# Mutating a minibinder against a bacterial NlpC/P60 domain-containing protein

Target, an NlpC/P60 domain-containing protein: MNELAKEFRHYAFLLVDADQGYEWGKESPYGTDCSGTICYPLIKMGYYIRTTADELYRKIFTRLVSEKNELDLDRILAVFYVAKKSWTKLSGQKMPAGTVRHVTPVIGRYCVIDADWKRDWIIVKTAKEVRTRFESLGADAVWRELNVENTKKYSGKIFHSPDPEILDLLK

Starting binder: MRRRRRRRRRRRRRRLKMTKEEFKVLEEFLEKIDEVDEDDTDEMNRAINEFRDLFRRFQDARRRRLRQ

Computed backbone of the complex, before any changes:
């Protein structure tokens, strides 16, 4: 059994406490709220990574995952929702095709943690239901595995805007 | 400013967390969901709904404790 994968899922699952999860959602414009669901467990595991979902996709979760491995709990997995066409953030900023508009950490064979900005809370959903939603918005759901070598390499080097309130939550 | 800022302020003021025992029950339930056949859509929907109902029950108990 991969103890790192078990730790990641445990810490990601802790975010379902609405108050704790919302504190990790403080960075705006709210795309980083979804990336907080990945960064929180990584930081709890000692990997100091705080960045956007798009940068996580490009630098941290770089290992490709075959369909048979999407259910493999010995892997540290996340689902990235990659835009097929340009889209606009809640801030009004326009983003090109190929950028990541959402991310969910995998916490079970079928389940992910989803930061639901409309309801201001973090909730367990099936990967299928989140995939369905983002496919209807013109994004592809892409499974990626954590690249541990890259995570160690970038730890402490990709830590954008540490929020003091978030740092308190790590104590 | 937008509604999002207002909602964040309200959520911050509700700091009572689930107990360790409540969290453990939810984790065990999540493990049971892992055993569901992916192709059995009805069983999957029931399991997810049961998880969410249990979570809602723990949230309601937490809210009652805050009012005391």
């Amino acid at each position: 059994m991969n103890e790192l994968a078990k730790e990641f899922r445990h810490y990601a699952f802790l975010l379902v406490d609405a108050d704790q999860g919302y504190e990790w959602g403080k960075e705006s414009p709210y795309g980083t709220d979804c990336s907080g669901t990945i960064c929180y467990p990584l930081i709890k595991m000692g990997y100091y990574i705080r960045t956007t979902a798009d940068e996580l996709y490009r630098k941290i979760f770089t290992r490709l995952v075959s369909e048979k491995n999407e259910l493999d709990l010995d892997r540290i997995l996340a689902v990235f929702y990659v835009a097929k066409k340009s889209w606009t953030k809640l801030s009004g900023q326009k983003m090109p095709a190929g950028t990541v508009r959402h991310v969910t950490p995998v916490i079970g064979r079928y389940c992910v943690i989803d930061a639901d900005w409309k309801r201001d809370w973090i909730i367990v959903k099936t990967a299928k239901e989140v995939r369905t939603r983002f496919e209807s918005l013109g994004a592809d759901a892409v499974w990626r595995e954590l690249n541990v070598e890259n995570t160690k390499k970038y730890s402490g080097k990709i830590f954008h805007s540490p929020d003091p309130e978030i740092l308190d939550l790590l104590k | 400013m937008r509604r999002r800022r207002r909602r964040r302020r309200r959520r911050r003021r509700r700091r009572l967390k689930m107990t360790k025992e409540e969290f453990k029950v939810l984790e065990e339930f999540l493990e049971k969901i892992d055993e569901v056949d992916e192709d059995d859509t009805d069983e999957m929907n029931r399991a997810i709904n049961e998880f969410r109902d249990l979570f809602r029950r723990f949230q309601d108990a937490r809210r009652r404790r805050l009012r005391q």

All structures and binding effects here are model predictions, so experiments might show otherwise.

## Trial 1: D37S

Q: With the starting binder as the reference, what does D37S do?

A: The prediction is level. This binder loop position only grazes target Y110, as aspartate or serine, so its charge appears dispensable.

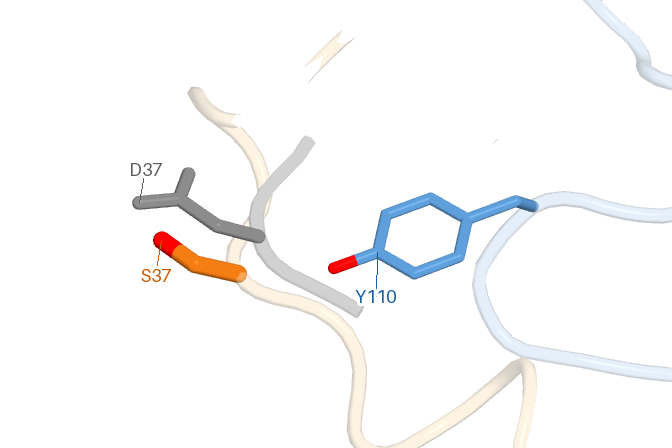
D37S beside target Y110, with the old side chain gray, the new one orange and the target blue. Dashes in these pictures mark polar contacts in a single prediction; the description keeps to bonds found in a majority of the models.

## Trial 2: E38P+I48M

Q: How does E38P+I48M fare?

A: It comes out ahead in the prediction and becomes the reference. In binder helix 3, I48 touched only target T126, whereas M48 also reaches C111, V124 and K125. Binder loop position 38 stays against target Y110, though binder V36 loses its backbone hydrogen bond there. Methionine's flexible reach may help, but neither mutation is tested alone.

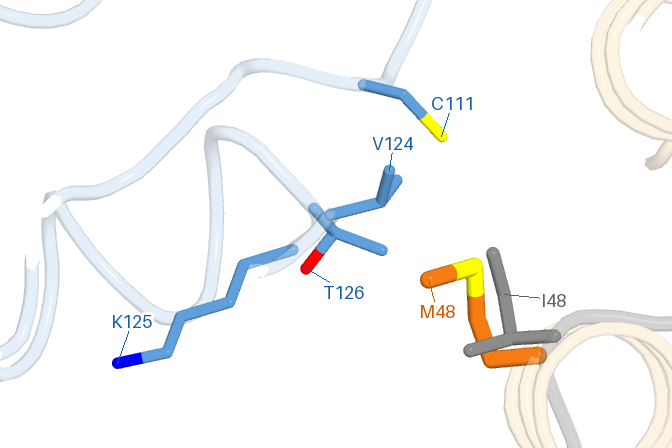
I48M with target C111, V124, K125 and T126.

## Trial 3: R15W+M44F

Q: What comes of adding aromatics with R15W+M44F?

A: A predicted loss. Binder loop position 15, previously free, now meets target L14, D17, A18 and P29, while F44 keeps methionine's target partners, Y110 and T126. The binder shifts, gaining some contacts but losing others with target H10, F13 and L14, perhaps a poor trade.

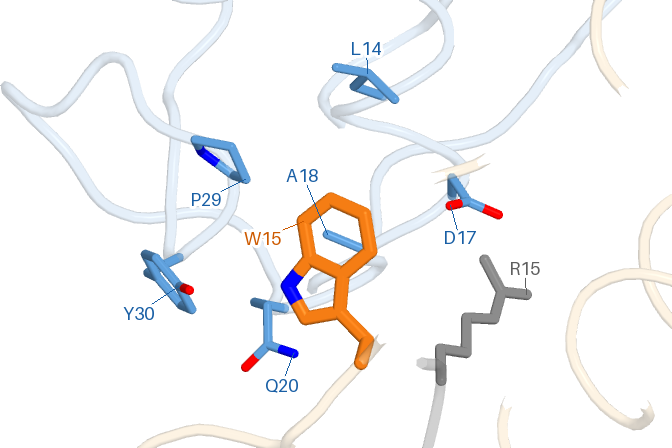
R15W near target L14, D17, A18 and P29, with the old binder overlaid on the new pose.

## Trial 4: D34W+E35W

Q: What does D34W+E35W do in helix 2?

A: The design falls far behind in the prediction, with no reliable placement on the target. Binder D34 had hydrogen-bonded to target R109, including its backbone, while E35 only brushed it. Two bulky rings may disrupt that close polar fit.

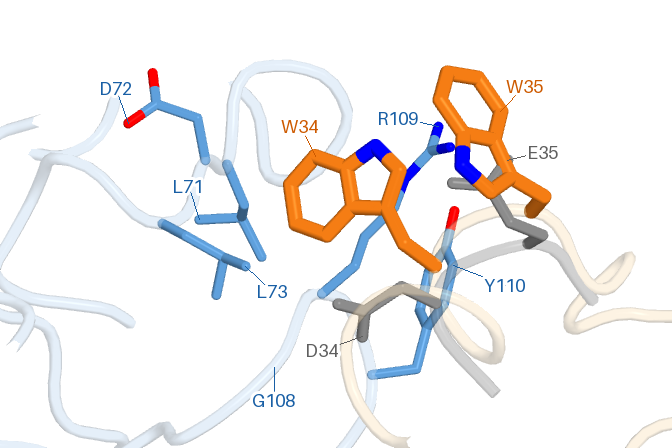
D34W+E35W near target G108, R109 and Y110.

## Trial 5: R12D

Q: Does reversing a helix 1 charge with R12D matter?

A: Predicted binding holds steady. The pose shifts, but neither side chain has a lasting target contact.

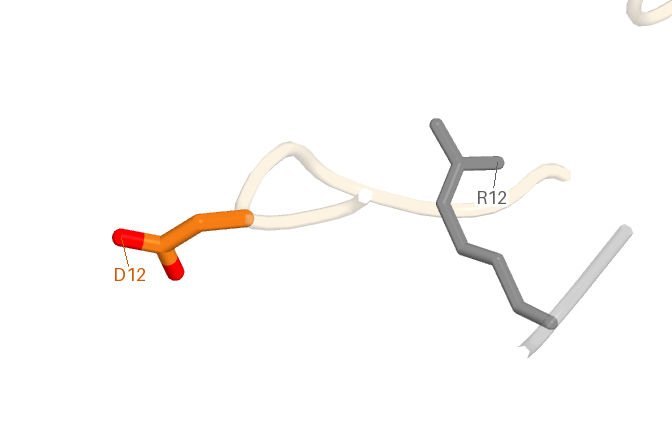
R12D, with the old binder overlaid on the new pose and no target residue nearby.

## Trial 6: R8Q

Q: What about removing a charge with R8Q?

A: It ties with the reference in the prediction. This helix 1 position stays clear of the target before and after.

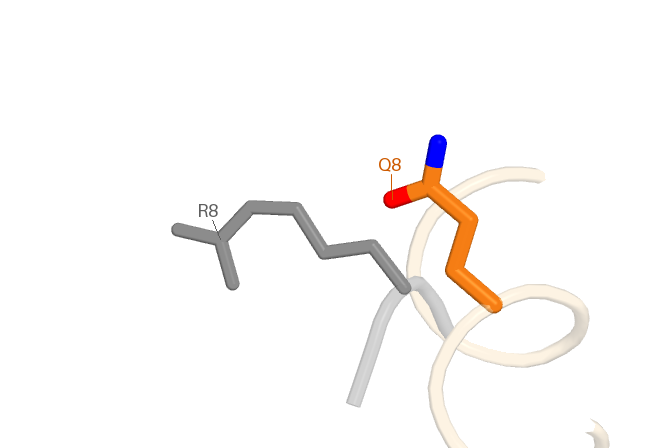
R8Q in an overlay, with no target residue nearby.

## Trial 7: E27L+L30V+A61E

Q: Where does E27L+L30V+A61E land?

A: It brings a predicted gain and becomes the reference. In binder helix 2, L27 keeps target F13 but gives up glutamate's hydrogen bond to H10. The smaller V30 loosens contact with target F13 and I107, and binder position 61 remains free. As the pose shifts, binder M18 gains target F13 and L14, which may outweigh the losses. No single mutation can take the credit.

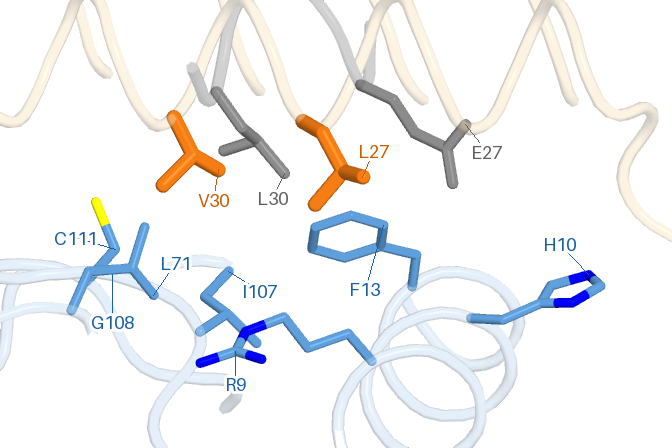
E27L and L30V with target H10, F13 and I107.

## Trial 8: M1F

Q: How does M1F affect the design?

A: The prediction hardly moves. Neither side chain at the binder's N-terminus settles against the target.

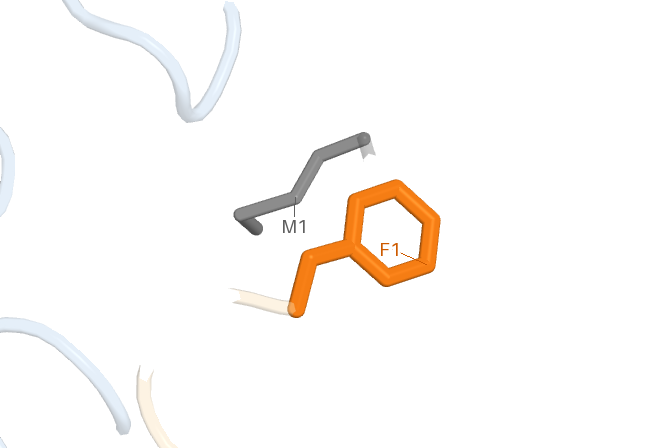
M1F in an overlay, with no target residue nearby.

## Trial 9: M1L+F51I+R52D

Q: What follows from M1L+F51I+R52D?

A: A large predicted loss, with a different pose. In helix 3, binder F51 lay against target I107 and V124. Binder R52 touched target I123 and V124, hydrogen-bonded to the V124 backbone and paired with E129. All these contacts vanish, while position 1 stays free. Short, negative aspartate is a plausible cause near target E129, but its effect is not isolated.

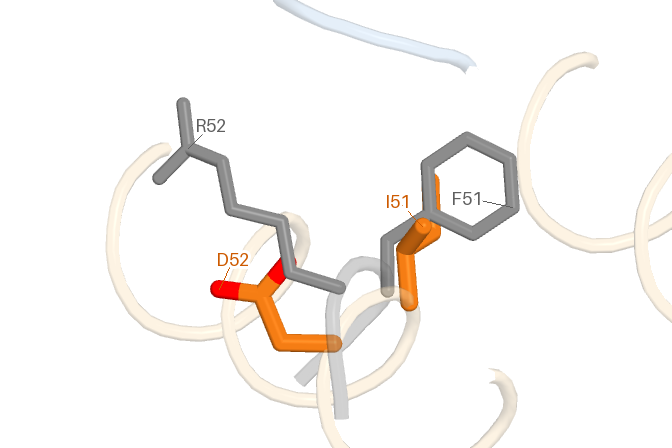
F51I and R52D in an overlay, with no target residue nearby.

## Trial 10: K24E

Q: Does reversing a helix 2 charge with K24E matter?

A: Yes, it comes out ahead in the prediction and becomes the reference. Binder K24 had no steady partner, whereas E24 forms a salt bridge with target K6. Matching that positive charge probably explains the gain. Binder L27 also meets target K6, and binder M18 gains a backbone hydrogen bond to target D17.

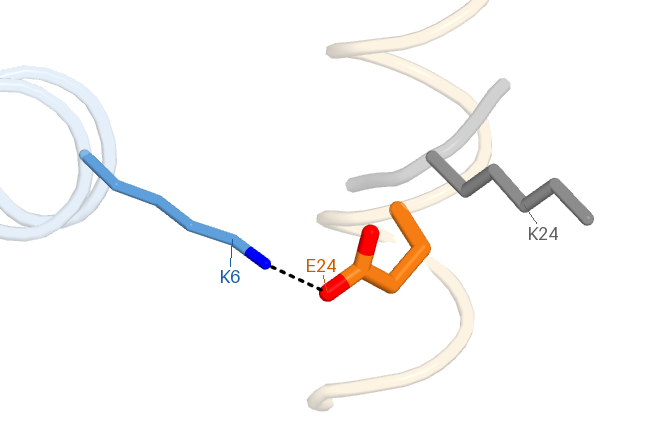
K24E with target K6.

## Trial 11: R15N+K17P

Q: What happens with the loop mutations R15N+K17P?

A: The predicted result is a draw. Binder position 15 stays free, P17 drops lysine's faint contact with target D17, and binder M18 loses its hydrogen bond there. That bond seems dispensable in this setting.

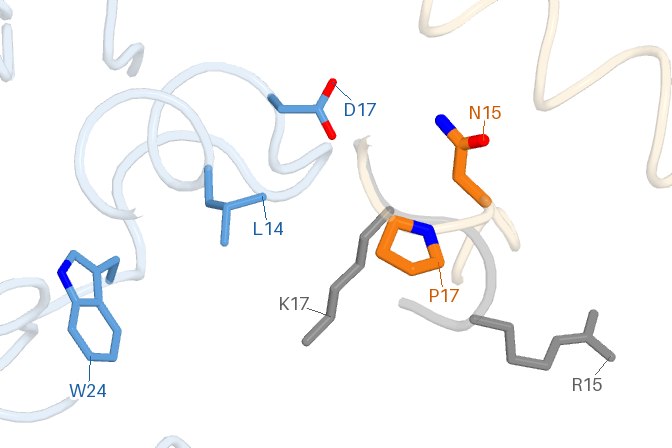
R15N+K17P near target L14, D17 and W24.

## Trial 12: R3T+T41E+Q59R

Q: How does R3T+T41E+Q59R compare?

A: It is level in the prediction. Binder position 3 remains free, while position 41 gains a salt bridge to target K128. Where Q59 skimmed target D17, R59 rests against D17 and D19 and hydrogen-bonds to the target's V16 backbone. These added contacts do not explain the tie.

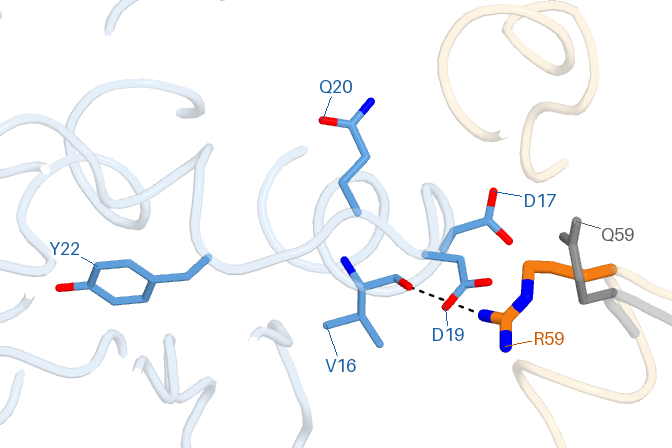
Q59R with target V16, D17 and D19.

## Trial 13: Q59R

Q: What does Q59R do alone?

A: Predicted binding is again about unchanged. Arginine makes the same contacts with target V16, D17 and D19. The cost of shedding water and immobilizing a long side chain may cancel their benefit.

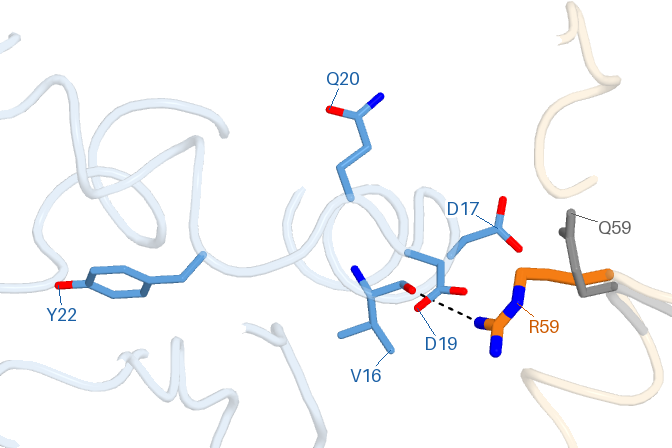
Q59R beside target V16, D17, D19, Q20 and Y22.

## Trial 14: E50Q+R63I

Q: What is the effect of E50Q+R63I in helix 3?

A: The prediction stays flat. Neither position holds a target contact, with or without its charge.

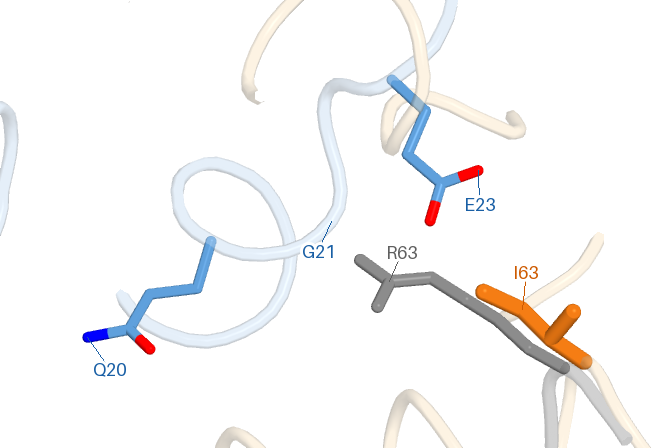
R63I near target Q20, G21 and E23.

## Trial 15: L27Q

Q: How does the polar substitution L27Q fare?

A: It comes out behind in the prediction. Glutamine trades leucine's packing against target K6 for a hydrogen bond to R9, and binder F23 loses its contact with target R9. Nonpolar contact with the long stems of these basic residues may be worth more than the new bond.

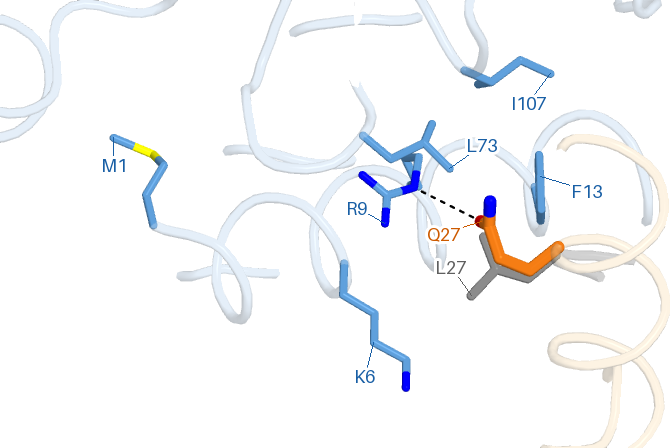
L27Q with target K6, R9 and F13.

## Trial 16: L27A

Q: And the smaller side chain of L27A?

A: This too is a predicted loss. Alanine touches target F13 instead of K6, and binder F23 again loses target R9. Together with L27Q, this suggests position 27 needs both size and nonpolar character.

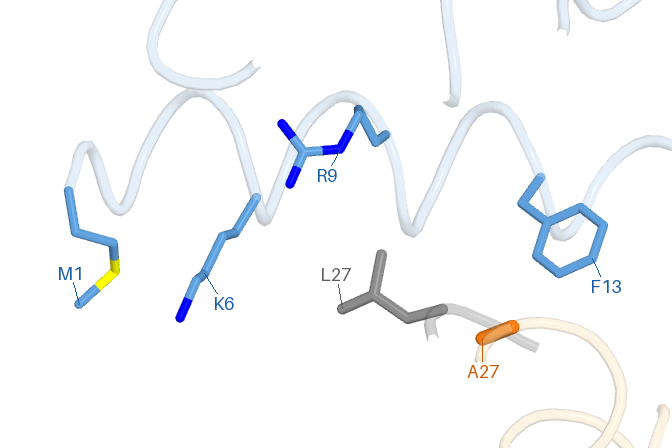
L27A with target K6, R9 and F13.

## Trial 17: E31I+I33W+D34E

Q: What does E31I+I33W+D34E yield in helix 2?

A: The design trails the reference in the prediction. Binder position 31 newly reaches target L73, and W33 keeps isoleucine's contact with target C111. Binder E34 forms a salt bridge with target R109 but lacks aspartate's hydrogen bond to its backbone. Losing that bond would also fit trial 4, though neither trial isolates position 34.

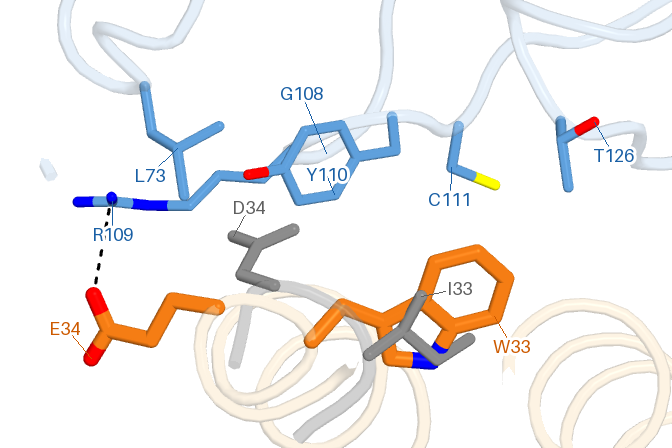
I33W and D34E with target L73, R109 and C111.

## Trial 18: F51L+Q59R

Q: Where does F51L+Q59R stand?

A: It draws with the reference in the prediction. Binder L51 keeps target V124 but loses F13 and I107. Binder V30 picks up target I107, perhaps compensating, and R59 replaces a glancing contact with hydrogen bonds to the target's V16 and D17 backbone. The ring at 51 appears replaceable here.

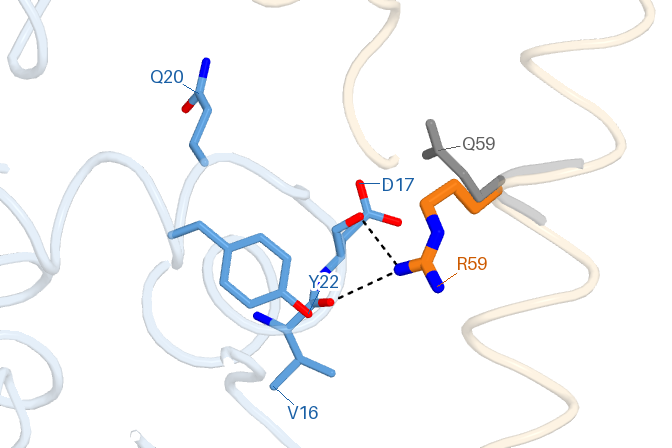
Q59R with target V16, D17, Q20 and Y22.

## Trial 19: R11L+Q59R

Q: What results from R11L+Q59R?

A: There is no clear predicted change. Binder position 11 stays off the target, and R59 repeats its contacts from trial 13.

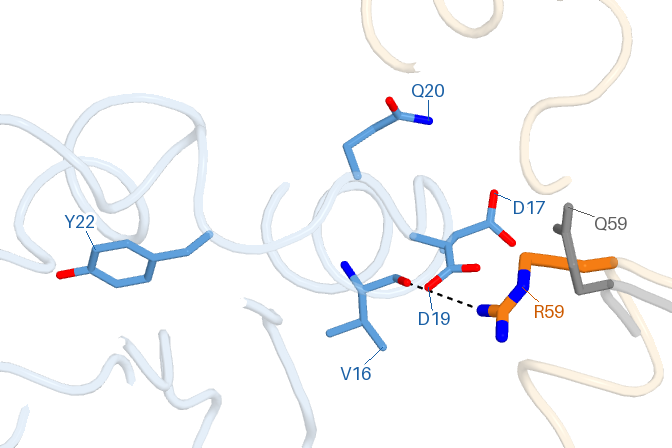
Q59R near target V16, D17 and D19.

## The design with K24E+E27L+L30V+E38P+I48M+A61E

The best design is the reference from trial 10, which also carries the mutations of trials 2 and 7. It comes out far ahead of the start in the prediction, with a confidently modelled interface.

Final binder: MRRRRRRRRRRRRRRLKMTKEEFEVLLEFVEKIDEVDPDDTDEMNRAMNEFRDLFRRFQDERRRRLRQ

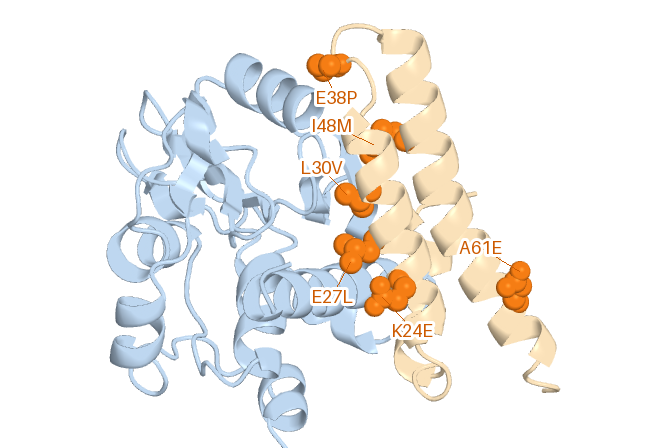
The final complex, with the target pale blue, the binder pale orange and mutated side chains as orange spheres.

## What this target wants from a binder

The predictions favor nonpolar side chains over two target patches. Binder M18, F23 and L26 cover target F13, with L27 against nearby K6. Binder M48, F51 and F55 gather around target V124, flanked by binder I33 on target C111 and binder P38 and M44 on target Y110.

They also favor well-placed polar groups: binder E24 opposite target K6, D34 at the backbone of target R109, and R52 reaching target V124 and E129. Only E24 is supported by a single mutation. Binder R4 and R62 form modelled salt bridges with target D120 and D17, respectively, but neither is tested.

The predictions argue against shrinking L27 or making it polar, and against the combinations that replace D34 or R52 or put aromatics at 15 and 44. Mutating free positions in helix 1 changes little, and extra contacts, such as those of R59, need not improve predicted binding.